The target is a tetratricopeptide repeat-containing protein from Propionispira, possibly just one domain of it. The binder is a helical minibinder of 63 residues.

Target sequence: MFFWNNNKKKQEVPVIEKVEVADIEKLKEKIECLETDLTAALGKDRIACLNALGSAYMEIQDTEQAIHYYEISLEEDTVFGKACTDLMSLYNIKRREAAVAKDDEQLQLYLNKIDNLMQTTKTIMRKV

Starting binder: MSEKEVQKLFLEFFDELEKAKKKGISRRELRKLVYKYAKKLEKIGSDLAKIAAAFIEAILKNQ

In silico complex, binder last:
């Protein structure tokens, strides 16, 4: 029993653990390739590479690196897309972590980032 | 055509969200508002509508 079954110090089923490890190794290889590609990528190819990095880091649950690449992507190409949706989720994770840690500085930082992202998406959607 | 409808629904959601926040929105009320607009966007079914619905749903996790 995973999160509700505290008497099963575990576990999580071994099969799930094995699959997650294999998926992480594939994602790390993908990340290495993307970071290499990014060094020479320009224009739309650069934006696609930044978004792919954000997504891949999100899949391996590296919230900080996922935010890093998605923020660069939006800075360089401010459009409403998956980067916005993923950033909202990632900021929420960071906000909750800061609240649990009672880190007021980080809490304010991510509350401001959430507000800014909502305003940005509203501005994008007002433009035809 | 569907882009205009997605834009309208997205902005309408934020107008309703701001009104509800001024009145002291509960988590139940927020969930209902999110569900209402996410379902409307999902019926449109375009790529933009799917992204907009996902964004609105992500706001629920923020509350």
């Amino acid at each position: 029993m995973f999160f509700w079954n505290n008497n099963k110090k575990k576990q999580e089923v071994p099969v799930i653990e094995k699959v997650e490890v294999a998926d992480i190794e594939k994602l790390k290889e993908k990340i290495e390739c993307l970071e290499t590609d990014l060094t020479a990528a320009l224009g739309k190819d650069r934006i696609a590479c930044l978004n792919a990095l954000g997504s891949a880091y999100m899949e391996i649950q590296d919230t900080e690196q996922a935010i890093h690449y998605y923020e660069i992507s939006l800075e360089e190409d401010t459009v409403f897309g998956k980067a916005c949706t993923d950033l909202m989720s990632l900021y929420n994770i960071k906000r909750r972590e800061a609240a649990v840690a009672k880190d007021d500085e980080q809490l304010q930082l991510y509350l401001n980032k959430i507000d800014n992202l909502m305003q940005t998406t509203k501005t994008i959607m007002r433009k035809v | 055509m569907s882009e205009k409808e997605v834009q309208k629904l997205f902005l309408e959601f934020f107008d309703e969200l701001e009104k509800a926040k001024k009145k002291g929105i509960s988590r139940r009320e927020l969930r209902k508002l999110v569900y209402k607009y996410a379902k409307k966007l999902e019926k449109i079914g375009s790529d933009l509508a799917k992204i907009a619905a996902a964004f609105i749903e992500a706001i629920l996790k923020n509350q």

The site is mostly helical and spans two stretches of the target, Phe80 to Arg96 and Ile114 to Lys127. It mixes nonpolar residues, such as Phe80, Met88, Met118 and Met125, with polar and charged ones, such as Thr85, Arg95 and Lys122. The binder meets it with helices 1 and 3.

Every structure and binding outcome here is a computed prediction, not a measurement. Each variant is made from the best design so far, the working design, and compared with it. Mutations always refer to the binder.

Problem: Is binding to the target worse or better with Q7K and A58L?

Solution: Better, by prediction. On binder helix 1, Gln7 only grazes the target, whereas Lys7 rests on target Met125 and hydrogen-bonds to the backbone of Lys127. On helix 3, Ala58 reaches only target Met88, while the longer Leu58 also covers Thr85 and Ser89. Either mutation could explain the gain, which comes despite a lost hydrogen bond from binder Asn62 to target Arg95. This becomes the working design.

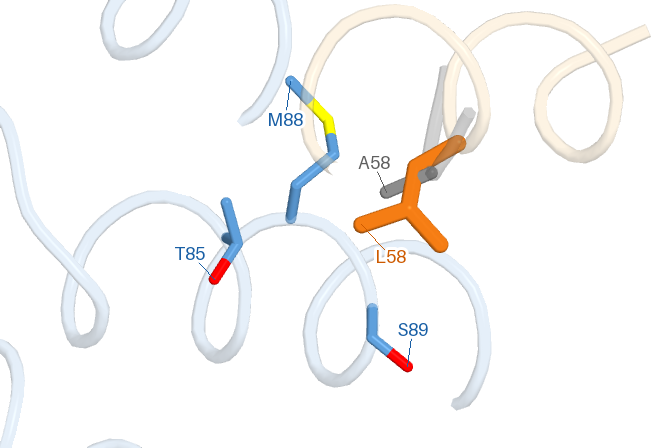
A58L beside target Thr85, Met88 and Ser89, with the old side chain gray, the new one orange and target residues blue. Only one of the repeated predictions is pictured each time, with dashes for its possible hydrogen bonds; the discussion ignores those that don't recur across predictions.

Problem: Could L48F and F55N weaken the interaction with the target?

Solution: Yes, they likely weaken it. Binder Phe55, on helix 3, lies against target Phe80, Cys84, Thr85, Met88, Leu117 and Thr121. The small, polar Asn55 hydrogen-bonds to Thr85 but otherwise touches only Phe80. That loss of nonpolar contact probably outweighs the extra reach of binder Phe48, which adds target Met125 to Phe80.

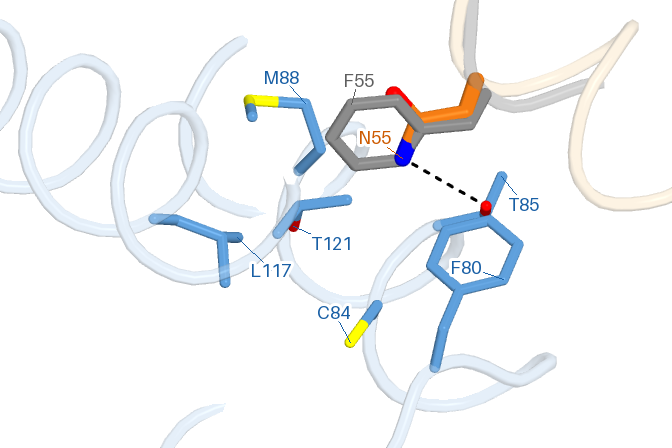
F55N with target Phe80, Cys84, Thr85, Met88, Leu117 and Thr121.

Problem: Please excuse the basic question, but what do L58W and K61N do to affinity for the target?

Solution: They reduce the predicted affinity. Binder Trp58 keeps target Met88 and Ser89 but loses Thr85, so its bulky rings may fit less well than leucine. Binder Asn61 makes the same backbone hydrogen bond to target Arg95 as Lys61, which casts more suspicion on position 58.

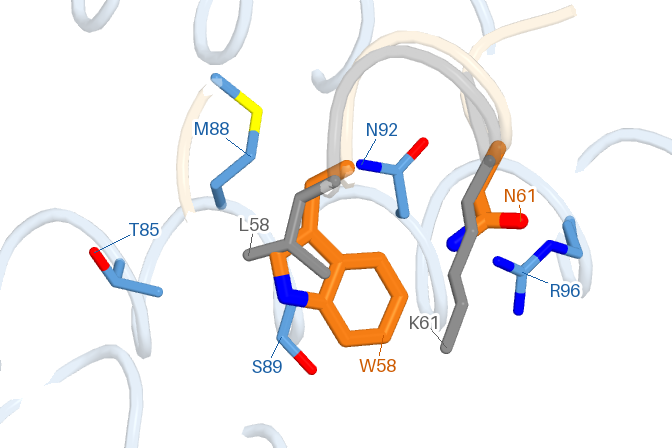
L58W and K61N near target Thr85, Met88, Ser89, Asn92 and Arg96.

Problem: Is binding worse or better with F10M and F55V?

Solution: Far worse, as modelled. On helix 1, binder Phe10 spans target Phe80, Thr121 and Met125, but Met10 keeps only Met125. Binder Val55 reaches just Phe80 and Thr85. Both replacements are nonpolar, which suggests that this surface needs size and shape as well as hydrophobicity.

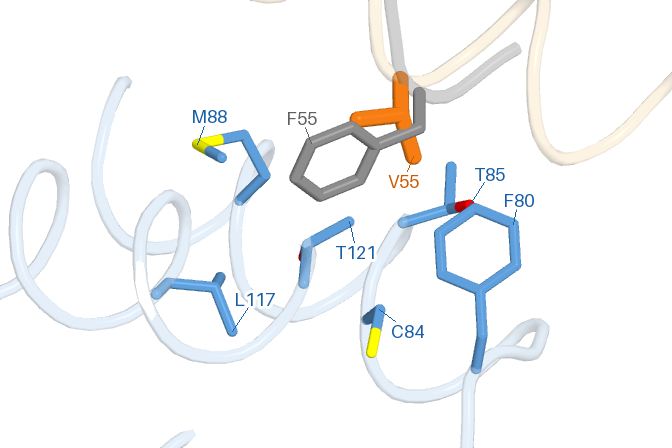
F55V with target Phe80, Cys84, Thr85, Met88, Leu117 and Thr121.

Problem: Could K7M and L58S weaken the interaction?

Solution: Yes, they are predicted to weaken it greatly. Binder Met7 lies against target Met125 and Val128 but cannot make lysine's hydrogen bond to Lys127. Binder Ser58 scarcely brushes target Met88. Serine is polar and a poor helix former, so it may suit this position badly, though the two effects cannot be separated.

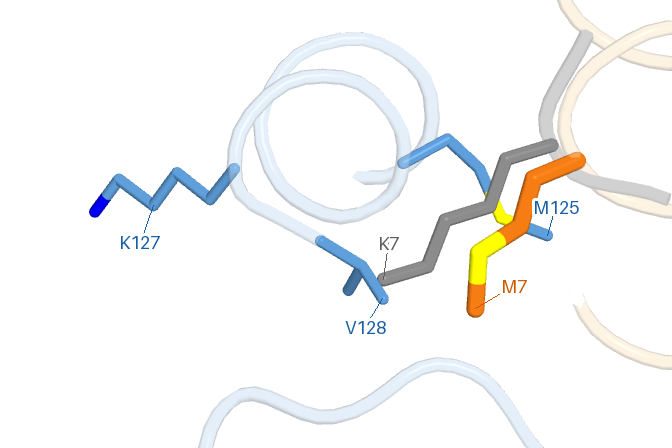
K7M beside target Met125, Lys127 and Val128.

Problem: What do L48V, F55L and L58K do to affinity?

Solution: They sharply reduce the computed affinity. Binder Val48 still touches target Phe80. Binder Lys58 keeps leucine's partners and adds a hydrogen bond to target Ser89, but brings a charge close to Met88. Binder Leu55 falls short of target Cys84 and Leu117, so the missing ring is again a plausible cause.

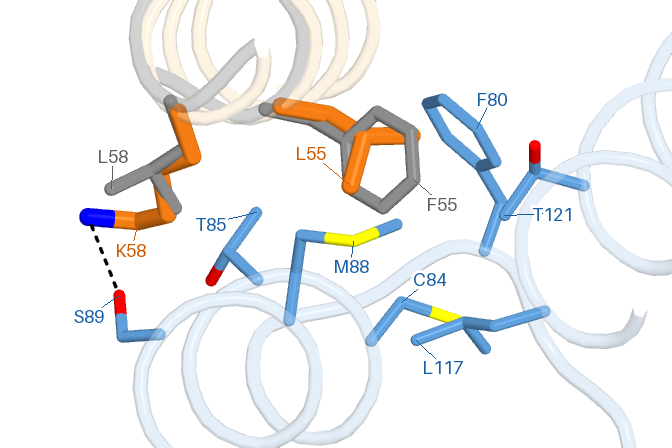
F55L and L58K with target Phe80, Cys84, Thr85, Met88, Ser89, Leu117 and Thr121.

Problem: Is binding worse or better with L11K and F14H?

Solution: Much worse, in the prediction. On helix 1, binder Leu11 lies across target Lys122, Met125 and Arg126, while Lys11 merely skims Arg126. Binder Phe14 covers target Met118 and Lys122, while His14 keeps only Lys122. Polar side chains probably cover the methionines poorly, and Lys11 may be repelled by the target's positive charges.

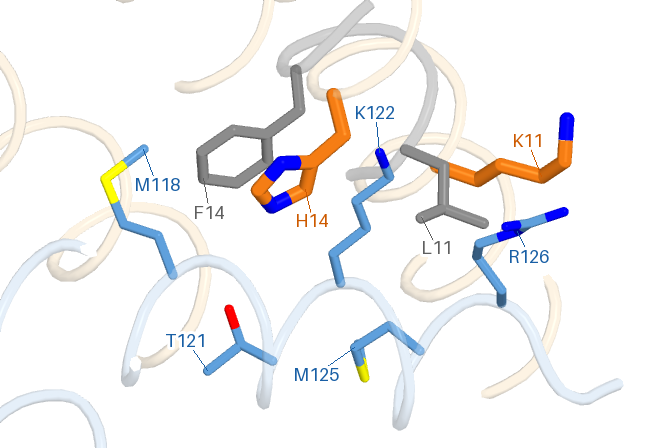
F14H and L11K facing target Met118, Thr121, Lys122, Met125 and Arg126.

Problem: Could K7I, F10L and L58F weaken the interaction?

Solution: Yes, a large weakening is expected. Binder Ile7 gives up the hydrogen bond to target Lys127, Leu10 no longer reaches Thr121, and the unchanged Leu11 slips off Lys122. Binder Phe58 touches the same residues as leucine. The visible losses lie along helix 1, but no single mutation can be blamed.

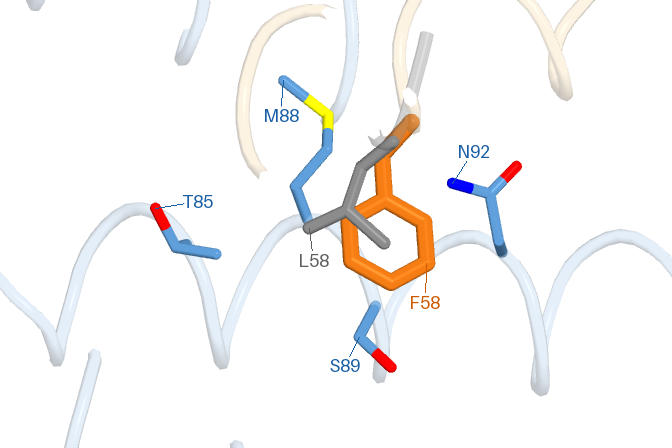
L58F beside target Thr85, Met88, Ser89 and Asn92.

Problem: What do F55S, L58Y and K61S do to affinity?

Solution: They reduce the predicted affinity severely. The variant cannot be placed reliably on the target, so its contacts are unknown. Serine could hardly fill the space of binder Phe55 between target Phe80, Met88 and Leu117, but the other mutations on helix 3 may contribute too.

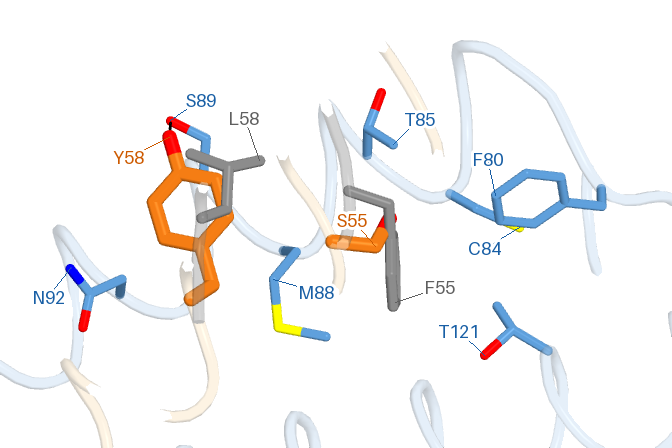
F55S and L58Y with target Phe80, Cys84, Thr85, Met88, Ser89, Asn92 and Thr121.

Problem: Is binding worse or better with K7E, I51D and L58A?

Solution: Neither; predicted binding is about the same. Binder Glu7 loses the hydrogen bond to target Lys127, Asp51 on helix 3 keeps Phe80 but loses Gly81, and Ala58 retreats to Met88. New contacts may compensate: the backbone of Ala58 bonds to target Asn92, and binder Val6 and Leu48 reach Met125. Neither Lys7 nor Leu58 seems indispensable, so their loss alone is unlikely to explain the earlier declines. The working design stays as it is.

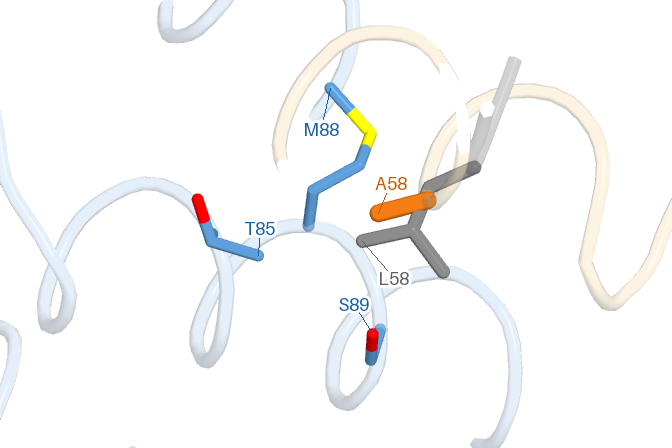
L58A beside target Thr85, Met88 and Ser89.

Problem: Could I51Q and A54K weaken the interaction?

Solution: Unlikely; they should strengthen it. Binder Ile51 touches target Phe80 and Gly81. Gln51 instead lies along Gly81, Lys82 and Thr85, hydrogen-bonding to the threonine. Binder Lys54, a turn further along helix 3, rests on Thr85, which Ala54 hardly reaches. Long side chains with polar tips appear to suit this polar edge. Both mutations join the working design.

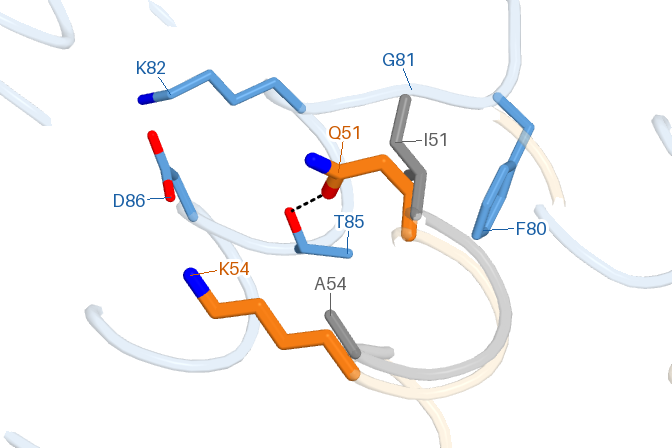
I51Q and A54K near target Phe80, Gly81, Lys82, Thr85 and Asp86.

Problem: What do E5K, F14M and K61E do to affinity?

Solution: They leave the predicted affinity about where it is. Binder position 5 makes no lasting contact either way, and Met14 covers target Met118 and Lys122 as phenylalanine does. Binder Lys61 has no stable partner in the working design, whereas Glu61 forms a salt bridge with target Arg96 and a backbone hydrogen bond to Arg95. These bring no clear net gain, and the variant is set aside.

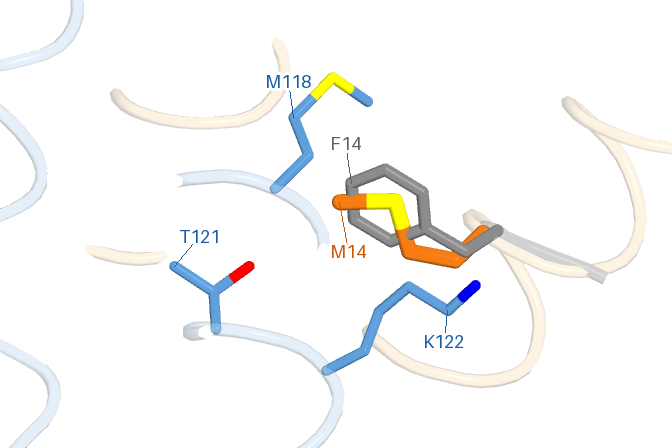
F14M beside target Met118, Thr121 and Lys122.

Problem: Is binding worse or better with Q51Y and F55R?

Solution: Far worse, by prediction, and no trustworthy bound arrangement emerges. Binder Arg55 would push a charge into the largely nonpolar pocket that holds Phe55, while Tyr51 may be unable to reproduce glutamine's hydrogen bond to target Thr85. Both explanations are inferences from the working design.

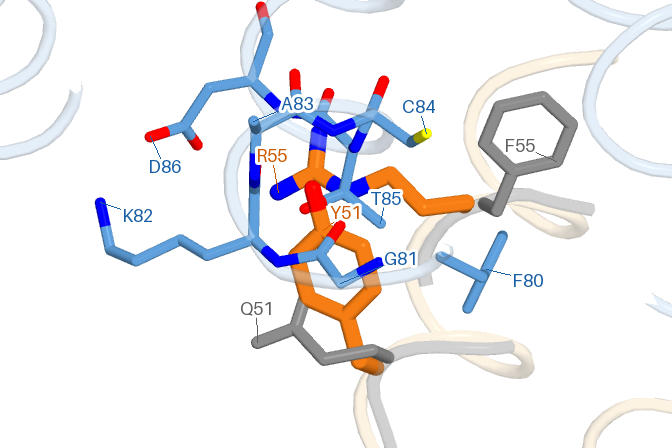
F55R and Q51Y, with the variant laid onto the earlier design's pose, beside target residues Phe80 through Asp86.

Problem: Could L17F, K61E and N62A weaken the interaction?

Solution: Unlikely; they should strengthen it. Binder position 17, on helix 1, has no persistent target contact before or after. Binder Glu61 again pairs with target Arg96 and bonds through its backbone to Arg95. Binder Ala62 trades asparagine's contacts with target Asn92 and Arg95 for nonpolar contact with Ile114. Since K61E gave no net gain in other company, the benefit may depend on this combination. All three mutations are carried forward.

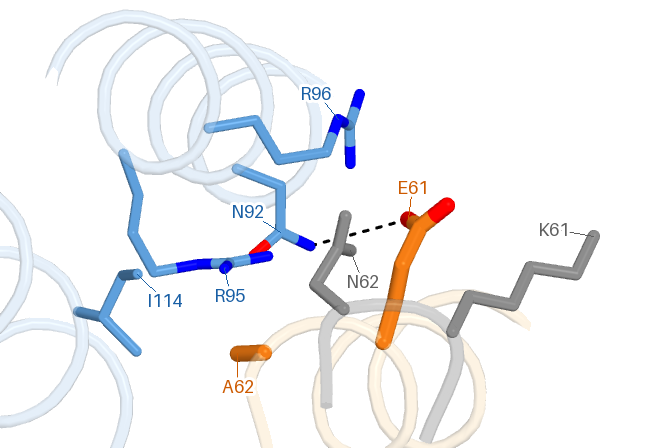
N62A and K61E near target Asn92, Arg95, Arg96 and Ile114.

Problem: What do F14W and A52V do to affinity?

Solution: They reduce the modelled affinity. Binder Trp14 still meets target Met118 and Lys122, and Val52 on helix 3 still meets Phe80. Elsewhere, however, binder Lys7 loses its bond to target Lys127, Phe10 leaves Phe80, and Leu11 leaves Lys122. The added bulk may nudge helix 1 out of place.

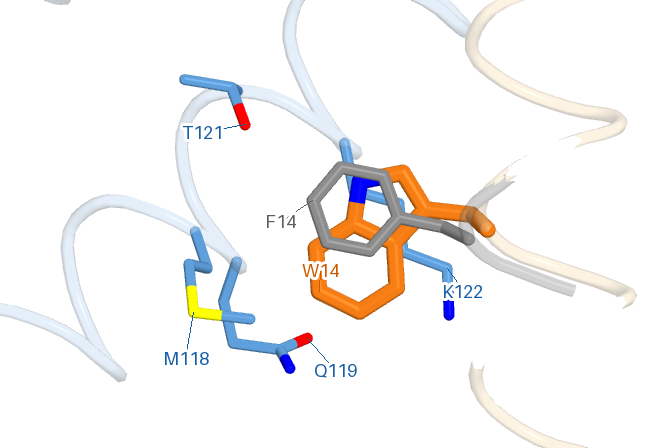
F14W beside target Met118, Gln119, Thr121 and Lys122.

Problem: Is binding worse or better with F14M and E42R?

Solution: Neither; it is predicted to be essentially unchanged. Binder Met14 again keeps target Met118 and Lys122, suggesting that a flexible nonpolar chain can stand in for the ring. Binder position 42, on helix 2, has no regular target contact with either charge. Neither mutation is kept.

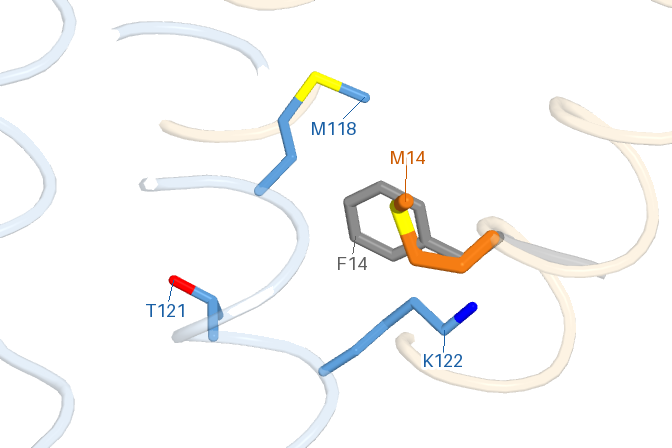
F14M with target Met118, Thr121 and Lys122.

Problem: Could L33I and L48M weaken the interaction?

Solution: Unlikely; it should stay similar. Binder position 33, on helix 2, does not engage the target. Binder Met48 touches target Met125 where Leu48 touches Phe80, plausibly an even exchange of nonpolar contact. The working design is retained.

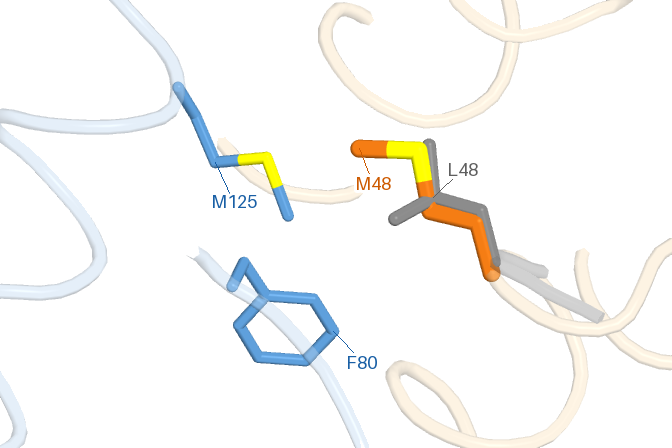
L48M with target Phe80 and Met125.

Problem: What do F14M and L48M do to affinity?

Solution: They leave the computed affinity much the same. Binder Met14 holds target Met118 and Lys122, and Met48 now reaches both Phe80 and Met125. Meanwhile binder Phe10 shifts from target Phe80 to Lys122, and Phe55 loses Met118. The contacts seem to be rearranged without net benefit, and the variant is not adopted.

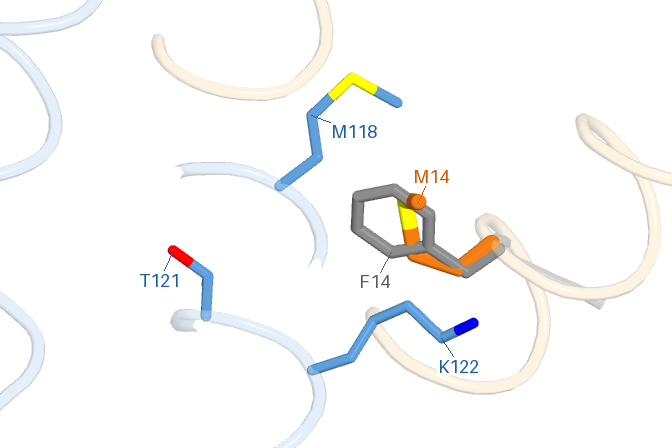
F14M alongside target Met118, Thr121 and Lys122.

The best design overall is therefore the working design carrying Q7K, L17F, I51Q, A54K, A58L, K61E and N62A. It is predicted to bind far better than the starting binder, and its interface is modelled with confidence.

Final binder: MSEKEVKKLFLEFFDEFEKAKKKGISRRELRKLVYKYAKKLEKIGSDLAKQAAKFIELILEAQ

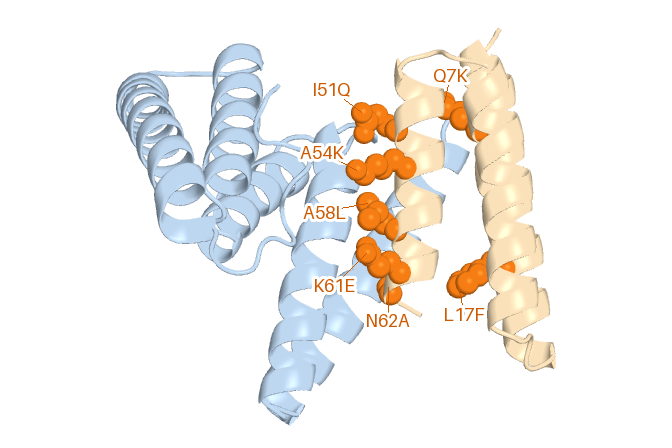
The whole final complex, with the target pale blue, the binder pale orange and the side chains that differ from the start as orange spheres.

So what does this target want from a binder? The predictions favor a nonpolar center built on binder Phe55, against target Phe80, Cys84, Met88, Leu117, Met118 and Thr121. On helix 1 they favor Phe10 and Leu11 around target Met125, with phenylalanine or methionine at position 14 over Met118. Leucine or methionine serves at binder position 48, and leucine suits position 58, where alanine can be tolerated.

At the edges they favor polar side chains with nearby partners: binder Gln51 and Lys54 at target Thr85, Lys7 at the backbone of Lys127, and Glu61 at Arg96, with Ala62 against Ile114. These gains come in groups, so their individual worth is uncertain.

Above all, the predictions argue against replacing binder Phe55 with anything smaller, polar or charged. With the same caution about grouped mutations, they also disfavor shrinking Phe10, making positions 11 and 14 polar, adding bulk at 14 and 52, and putting an aromatic ring, serine or lysine at 58.